# Fitting a minibinder to a bacterial glyoxalase

Let us begin with a phenylalanine. It sits on a β-strand of our target, a glyoxalase from Alphaproteobacteria, and side chains from both a strand and a helix of our 67-residue minibinder gather around its ring.

Here is the target: MRVADAYPLITTSALAATRDFHVRHLGATVVFEASWFVMLQLPAEDGGRPFTVAYMTPEHPSTPPGPEAFDGKGMILTLQVASADKAHTALKAGGAPIVYGPADEPWGQRRFMTRDPAGVLIDVVEQTQPQAGFWERYGVKAD

And here is the starting binder: GREVREKRIKFKGKEFAVYLYYERDEDGNVKRVTVRLSPDFEEALKKADFAEFQPLMRRLLRLARRN

Modelled complex:
Amino acid sequence: MRVADAYPLITTSALAATRDFHVRHLGATVVFEASWFVMLQLPAEDGGRPFTVAYMTPEHPSTPPGPEAFDGKGMILTLQVASADKAHTALKAGGAPIVYGPADEPWGQRRFMTRDPAGVLIDVVEQTQPQAGFWERYGVKAD
Amino acid sequence: GREVREKRIKFKGKEFAVYLYYERDEDGNVKRVTVRLSPDFEEALKKADFAEFQPLMRRLLRLARRN
């Protein structure tokens, strides 16, 4: 199987607030908008393809049967960025909730987390150097 | 600057309006485009099977991406 595109479609009763969160805090553009469906694109670095995420209300009938609203569990949207601290400063100043970090992780990330109004946990990650000896504790040679 | 173009789209034997919102950079290149539906088209699609909506949405997005 080869795909032409792939993106998450997440159900929420907080459609407008979720749209506004992504536009205000994550630099998203709205590429398709209806009263029950919104398609957003997050900007990519240097010539990359924009990342697409879509939201819809749970009231729209589907075939197969329509999805229940997302309950806030079992999903993390990970956004890899050039600077976690720069992103954190901007999101905090803009009034986004910070629910974790910023923190240095021993496996080689600096990250923080926010949550959108649909309840999606968003992990904002900068790649860093692993803590000395971390991978060796798990039988992996560090490079 | 911003511009709006109206297109007429046939769906299930009726014609509906679709609005394409273009935002251009200083050089005149399309920076972003947004697709919105007329209110009656939204109601028609809200009643349609979701499997009918996805191909239509893709078609409209492709239409909107033409400069």
């Amino acid at each position: 199987m080869r795909v032409a595109d792939a993106y998450p479609l997440i159900t929420t009763s907080a459609l407008a607030a979720t749209r506004d969160f992504h536009v205000r805090h994550l630099g998203a553009t709205v590429v398709f908008e209806a009263s029950w469906f919104v398609m957003l694109q997050l900007p990519a670095e240097d010539g990359g393809r924009p990342f697409t995420v879509a939201y819809m209300t749970p009231e729209h009938p589907s075939t197969p049967p329509g999805p229940e609203a997302f309950d806030g569990k079992g999903m993390i949207l990970t956004l890899q960025v050039a600077s976690a601290d720069k992103a954190h400063t901007a999101l905090k100043a803009g009034g986004a909730p910070i629910v974790y970090g910023p923190a240095d992780e021993p496996w080689g990330q600096r990250r923080f987390m926010t949550r959108d109004p649909a309840g999606v946990l968003i992990d904002v990650v900068e790649q860093t150097q692993p803590q000395a000896g971390f991978w060796e504790r798990y039988g992996v040679k560090a490079d | 600057g911003r511009e709006v173009r109206e297109k007429r789209i046939k769906f299930k034997g009726k014609e509906f309006a679709v609005y394409l919102y273009y935002e251009r950079d200083e050089d005149g290149n399309v920076k972003r485009v947004t697709v919105r539906l007329s209110p009656d088209f939204e109601e028609a699609l809200k009643k349609a099977d979701f499997a009918e909506f996805q191909p239509l949405m893709r078609r409209l997005l492709r239409l909107a991406r033409r400069n």

Every structure and binding outcome we discuss is a computed prediction, with no measurement behind it.

That phenylalanine is the target's F32. The binder's strand 3 runs alongside it, with V35 making backbone hydrogen bonds to target V31 and E33. Helix 1 meets the target's S35–W36 loop, while helix 2 covers a hydrophobic surface that includes F32, F37 and M39. Each trial mutates the best design so far, which we call the incumbent.

## Trial 1: D49→P/F50→W

Binder D49, in the loop before helix 2, grazes target S62, and the neighbouring F50 rests against target L9, M56 and S62. With proline and tryptophan in their places, predicted binding is improved, and we have a new incumbent. W50 keeps L9 and M56, reaches target F37 and makes a backbone hydrogen bond with S62. The larger ring probably fills the site better, though P49, still only grazing S62, may help by stiffening the loop.

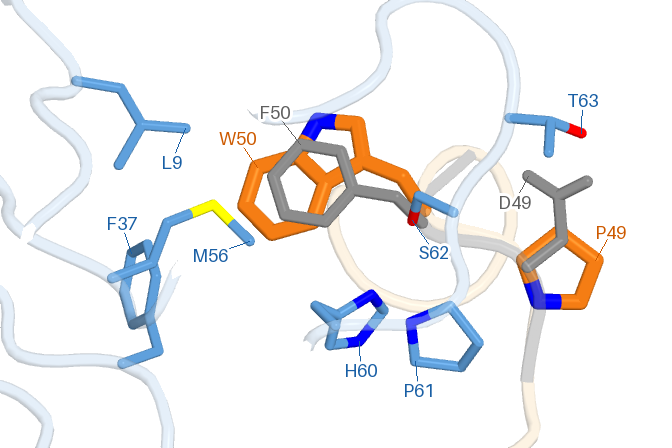
D49→P/F50→W near target L9, F37, M56 and S62, with old side chains gray, new ones orange and target residues blue. Throughout, dashed lines are the polar contacts of just the one model drawn; only those that persist from model to model count as bonds in the text.

## Trial 2: W50→T/Q54→L

Now threonine replaces that tryptophan, and leucine replaces Q54, which brushes target Y7 from helix 2. The pair comes out behind in the prediction. L54 finds target F37, but T50 hardly reaches M56 and S62, so the leucine apparently cannot repay the loss of the ring.

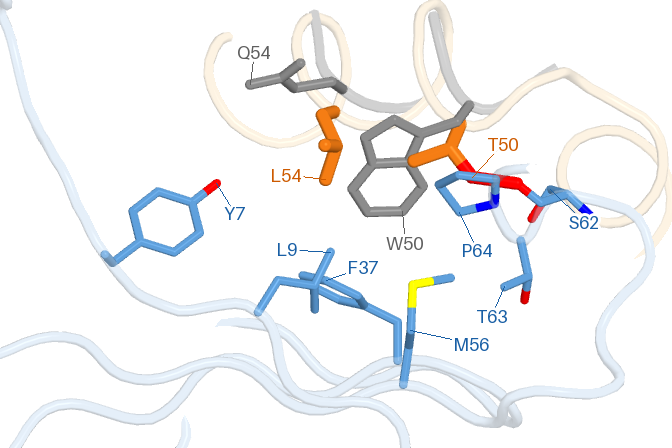
W50→T/Q54→L with target Y7, L9, F37 and M56.

## Trial 3: V35→L/R36→F

On strand 3, V35 leans on target F32, and R36 forms a salt bridge with target E33. When they become leucine and phenylalanine, predicted affinity decreases sharply. The binder can no longer be placed reliably, so we can only suspect crowding at the paired strands, the missing charge, or both.

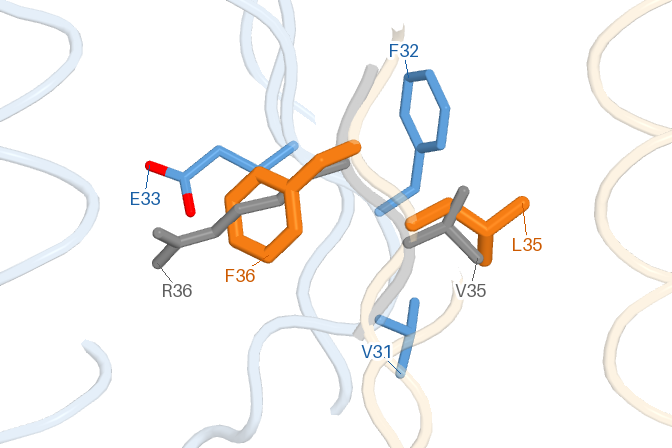
V35→L/R36→F beside target V31, F32 and E33.

## Trial 4: R36→Y/E42→K

Here R36, the partner of target E33, becomes tyrosine. Lysine replaces E42 on helix 1, which hydrogen-bonds to the backbone and side chain of target S35. The combination is predicted to destabilize the complex severely. No dependable arrangement emerges, plausibly because tyrosine cannot make the salt bridge and lysine's side chain cannot accept hydrogen bonds.

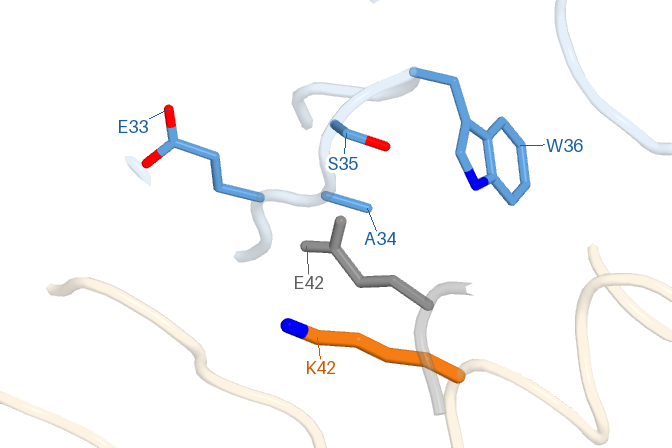
E42→K beside target A34, S35 and W36.

## Trial 5: V35→Y/R65→N

Tyrosine takes over from V35 against target F32, and asparagine from R65, which skims target Q41 at the end of helix 2. Predicted binding is greatly reduced, and the binding geometry is uncertain. Since R65 has so little contact, the likelier cause is a ring too bulky for the valine's space.

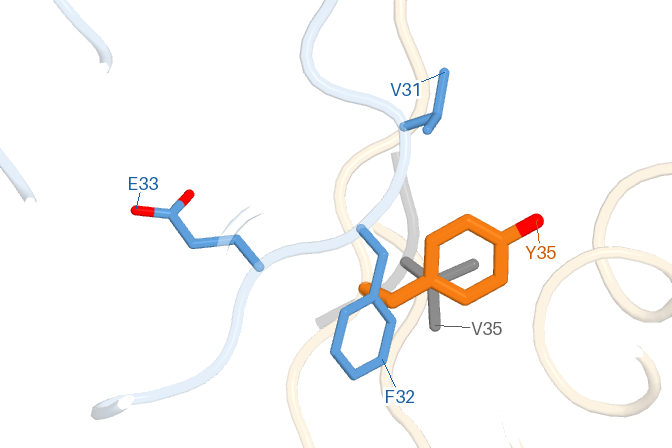
V35→Y with target V31, F32 and E33.

## Trial 6: E42→D/Q54→E

Binder E42, bonded to target S35, shortens by one carbon, while Q54, just within reach of target Y7, becomes an acid. Predicted affinity increases markedly, and this design becomes the incumbent. D42 retains the bonds to S35 and adds a backbone hydrogen bond with target W36, and E54 hydrogen-bonds to Y7. These polar gains seem to outweigh lost packing of binder R36 on target E33 and binder L45 on W36, though we cannot divide the credit between the mutations.

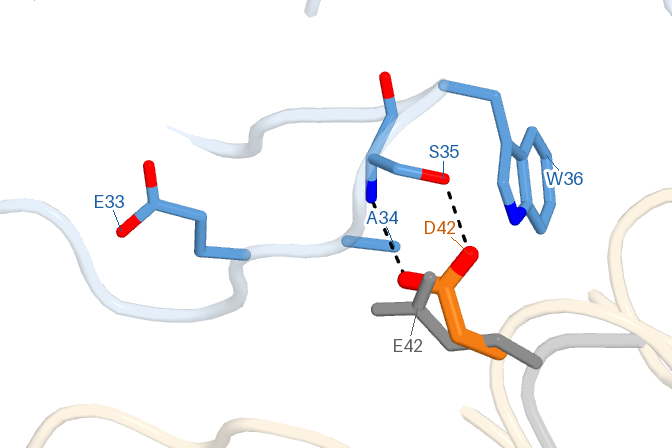
E42→D at target A34, S35 and W36.

## Trial 7: Y21→H/M57→R

Binder Y21, on strand 2, has no lasting contact with the target, whereas M57, on helix 2, lies across target F32, F37 and M39. With histidine and arginine there, predicted binding is essentially unchanged, and the incumbent stays. H21 remains out of contact. R57 keeps methionine's partners, presumably through its long hydrocarbon stem, and adds a hydrogen bond to target Y7 with no evident benefit.

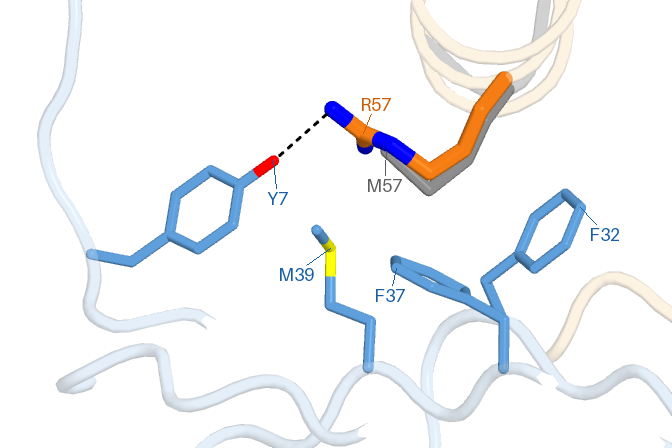
M57→R among target Y7, F32, F37 and M39.

## Trial 8: P55→R/M57→R

The same replacement of M57 now comes with an arginine for P55, a helix 2 residue that does not engage the target. This variant comes out about level in the prediction and is not kept. R57 behaves as before, and R55 finds no partner. Binder W50 gains contact with target W36 and S62, while binder L60 and L61 lose F32 and V31 respectively, so the shifts may cancel.

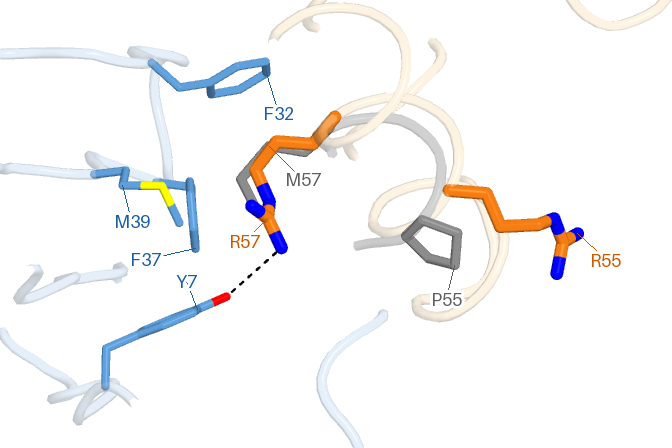
P55→R/M57→R with target Y7, F32, F37 and M39.

## Trial 9: K10→E/L61→I

Next, K10 on strand 1, clear of the target, reverses its charge, and L61 on helix 2, against target V31 and F32, becomes isoleucine. Predicted affinity holds about steady, so the incumbent remains. E10 stays clear, I61 keeps the leucine's partners, and binder R65 gains a hydrogen bond to target Q41. Either branched side chain seems to serve at 61.

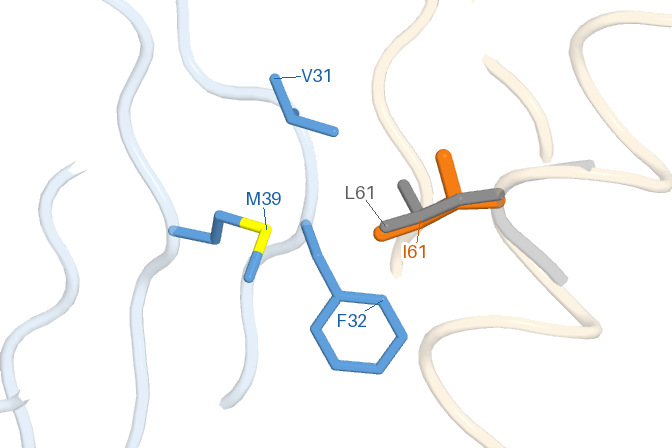
L61→I near target V31, F32 and M39.

## Trial 10: F53→L/R58→F

In helix 2, F53 nestles among target F32, W36 and F37, and R58 makes a salt bridge with target D5. Changing them to leucine and phenylalanine is predicted to destabilize the complex strongly. L53 touches W36 and H60 but neither target phenylalanine, F58 lies against target Y7, and binder W50 loses F37. Both the broken aromatic cluster and the missing salt bridge could contribute.

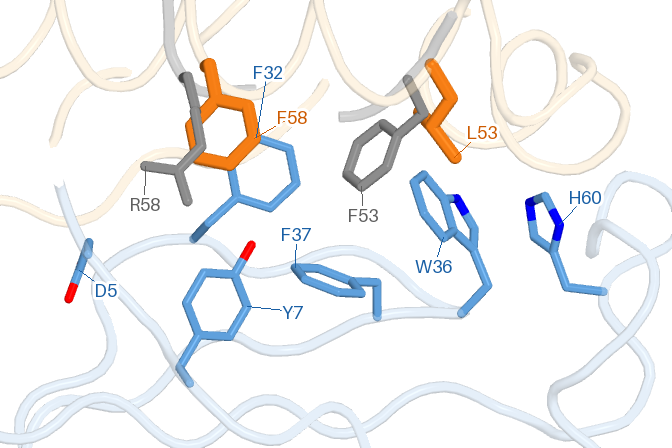
F53→L/R58→F with target D5, Y7, F32, W36 and F37.

## Trial 11: M57→V/R65→I

Valine replaces M57 over target F32, F37 and M39, and isoleucine replaces R65, which has no steady partner in this incumbent. Predicted binding is reduced. I65 finds no partner either, V57 misses F37, and binder W50 and L61 lose target M56 and F32 respectively. Binder R32 gains a hydrogen bond to target T29, but valine is probably too short for this position, and it is a poor helix former.

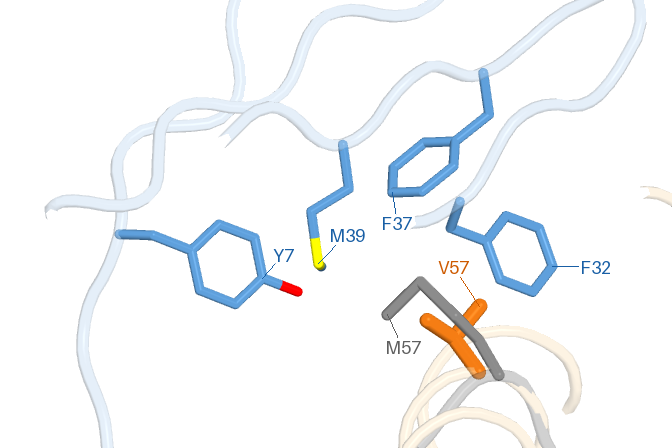
M57→V facing target F32, F37 and M39.

## Trial 12: L60→F/L61→M

Both of these helix 2 leucines contact target F32, and L61 also meets V31. With phenylalanine and methionine instead, the design falls behind in the prediction. The new side chains have the same partners as the old, so the contacts do not explain the result.

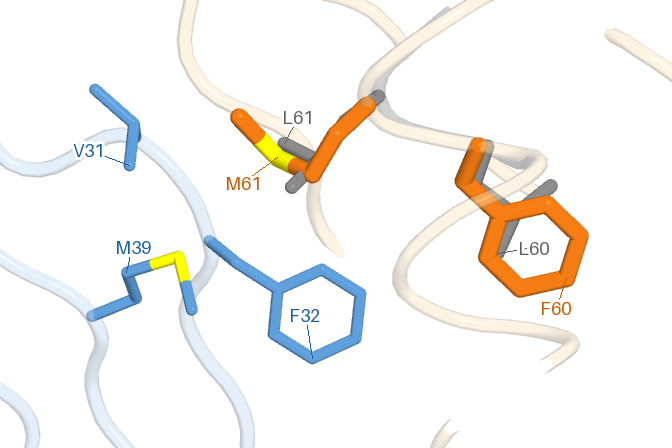
L60→F/L61→M beside target V31, F32 and M39.

## Trial 13: L45→F/E54→D

On helix 1, L45 lightly touches target W36 and H60, and it becomes phenylalanine. Binder E54, bonded to target Y7, shortens to aspartate. We see a large decrease in predicted affinity. F45 settles against W36 and makes a backbone hydrogen bond with H60, but D54 loses the bond to Y7. That suggests glutamate's reach matters, although the added ring may carry its own cost.

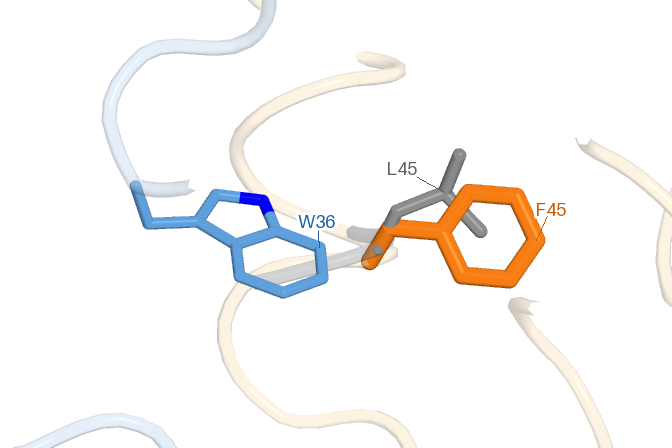
L45→F next to target W36.

## Trial 14: F53→L/R65→A

Binder F53, among the target's aromatic rings, becomes leucine, and the unengaged R65 becomes alanine. These mutations are predicted to destabilize the complex. L53 holds only target W36, and new contacts from binder L45 to W36 and binder L61 to M39 do not compensate. With position 65 out of contact before and after, the missing ring is the likely cause. The steeper fall in trial 10 hints that R58→F does additional harm.

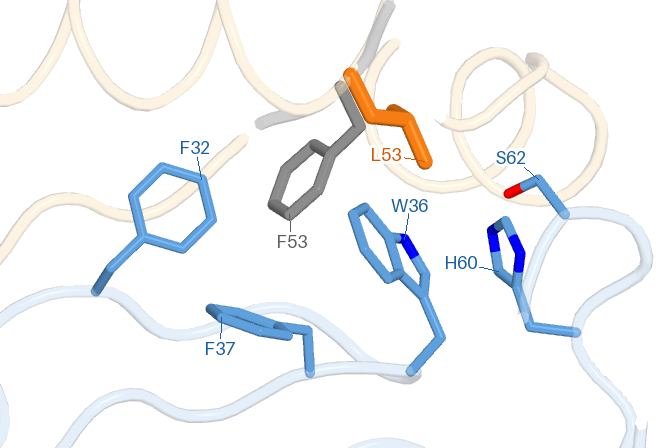
F53→L among target F32, W36 and F37.

## Trial 15: T34→N/R58→N

Asparagine replaces both T34, which hydrogen-bonds from strand 3 to the backbone of target V30, and R58, the partner of target D5. Predicted affinity decreases. N34 trades its bond for others to target E33 and the F32 backbone, while N58 loses touch with the target. The vanished salt bridge is a plausible reason, but the rearranged strand contacts may matter too.

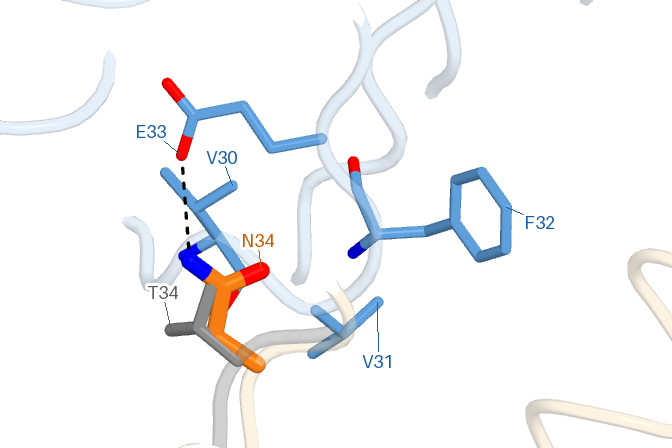
T34→N along target V30, V31, F32 and E33.

## Trial 16: L45→M/F53→Y

Binder L45, at the fringe of target W36 and H60, becomes methionine, and F53 acquires a hydroxyl within the aromatic cluster. The prediction puts this variant far behind. M45 makes a backbone hydrogen bond with H60, but Y53 contacts W36 and H60 without F32 or F37. Binder L60 and L61 also lose target F32, and W50 loses M56. Perhaps the hydroxyl resists burial and displaces helix 2.

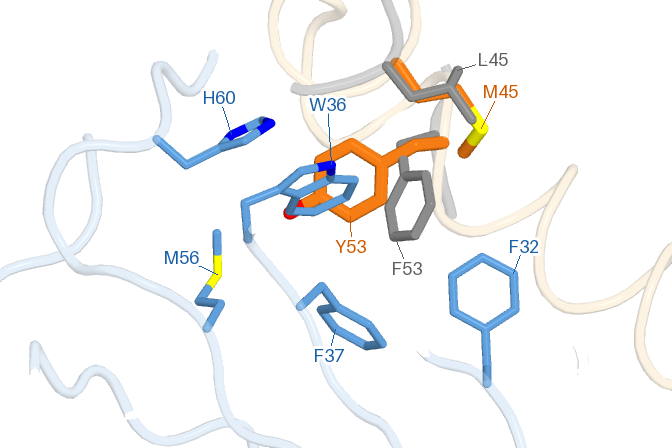
L45→M/F53→Y with target F32, W36, F37 and H60.

## Trial 17: D42→I/W50→A

Isoleucine replaces D42 at the target's S35 loop, and alanine replaces W50, which in this incumbent covers target L9, F37, M56 and H60. Predicted binding is drastically reduced. We have no trustworthy structure to inspect, but losing a polar anchor and a large hydrophobic one together would account for it.

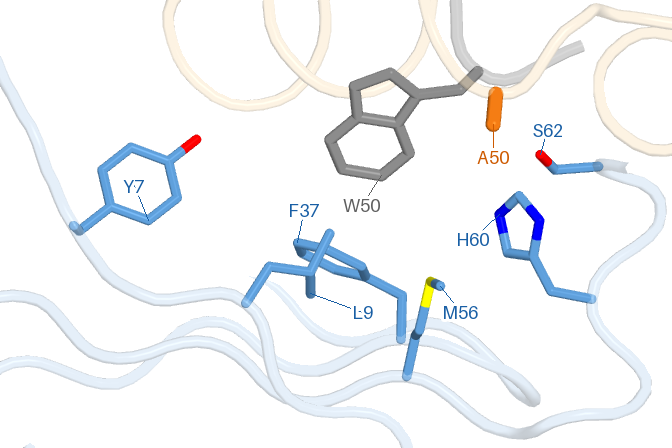
W50→A near target L9, F37, M56 and H60.

## Trial 18: D42→F/M57→I

This time D42, bonded to target S35 and W36, becomes phenylalanine, and M57, over target F32, F37 and M39, becomes isoleucine. The pair is predicted to destabilize the complex greatly, leaving the binder's position unresolved. A phenyl ring cannot reproduce the carboxylate's hydrogen bonds, and isoleucine may share valine's drawbacks at 57.

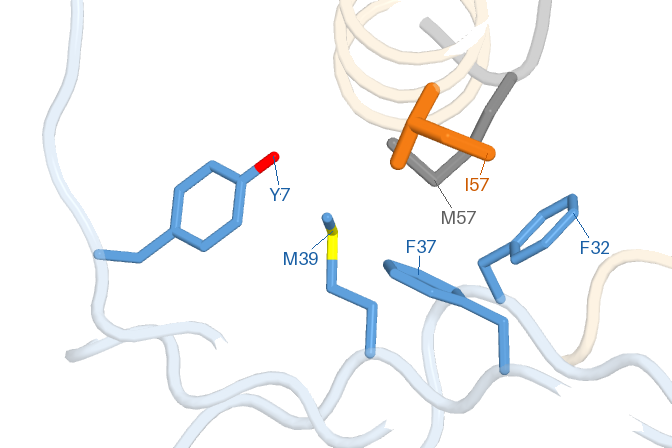
M57→I with target F32, F37 and M39.

## Trial 19: V35→S/W50→L

Serine replaces V35 in the strand pairing beside target F32, and leucine replaces W50 in its hydrophobic site. Predicted affinity decreases steeply. The serine preserves the backbone bonds and the F32 contact, but L50 only skims its surroundings and misses target F37, while binder L61 loses V31 and F32. An underfilled site at 50 is the most visible explanation, though serine may contribute.

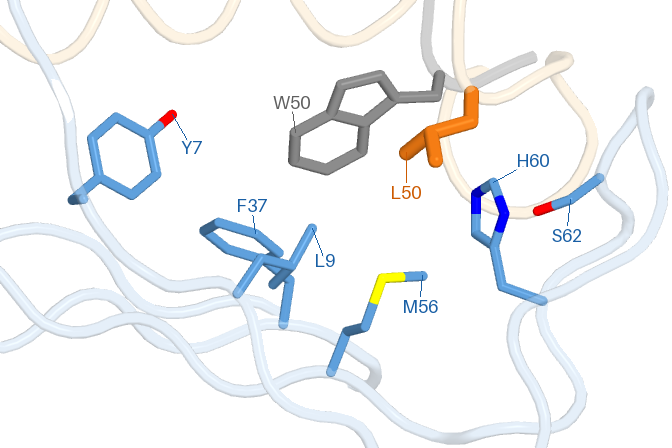
W50→L near target L9, F37, M56, H60 and S62.

## What this target wants

The best design overall comes from trial 6 and carries E42→D/D49→P/F50→W/Q54→E. It comes out far ahead of the start in the prediction, with a confidently modelled interface.

Its sequence is: GREVREKRIKFKGKEFAVYLYYERDEDGNVKRVTVRLSPDFDEALKKAPWAEFEPLMRRLLRLARRN

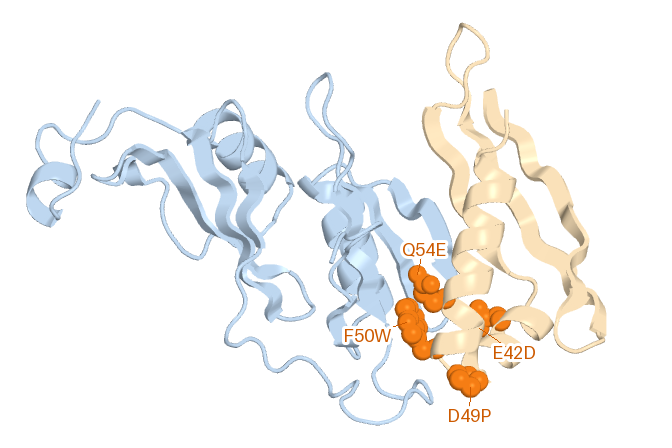
The final complex, with the target pale blue, the binder pale orange and the side chains of E42→D/D49→P/F50→W/Q54→E as orange spheres.

Because the mutations come in pairs, our lessons about single positions are inferences. The predictions favor a binder strand paired with target V31 to E33, with a compact valine at 35 and an arginine at 36 facing E33. Over the target's hydrophobic surface, they favor tryptophan at binder position 50, phenylalanine at 53 and a long, flexible side chain at 57, either methionine or arginine. Leucine suits 60, and leucine or isoleucine suits 61.

Around that core, they favor polar groups of matching length and charge: aspartate at 42 for the target's S35–W36 loop, glutamate at 54 for Y7, and arginine at 58 for D5. They argue against shrinking 50, putting leucine or tyrosine at 53, using β-branched residues at 57, enlarging 35, removing the acid at 42, or giving up either salt bridge.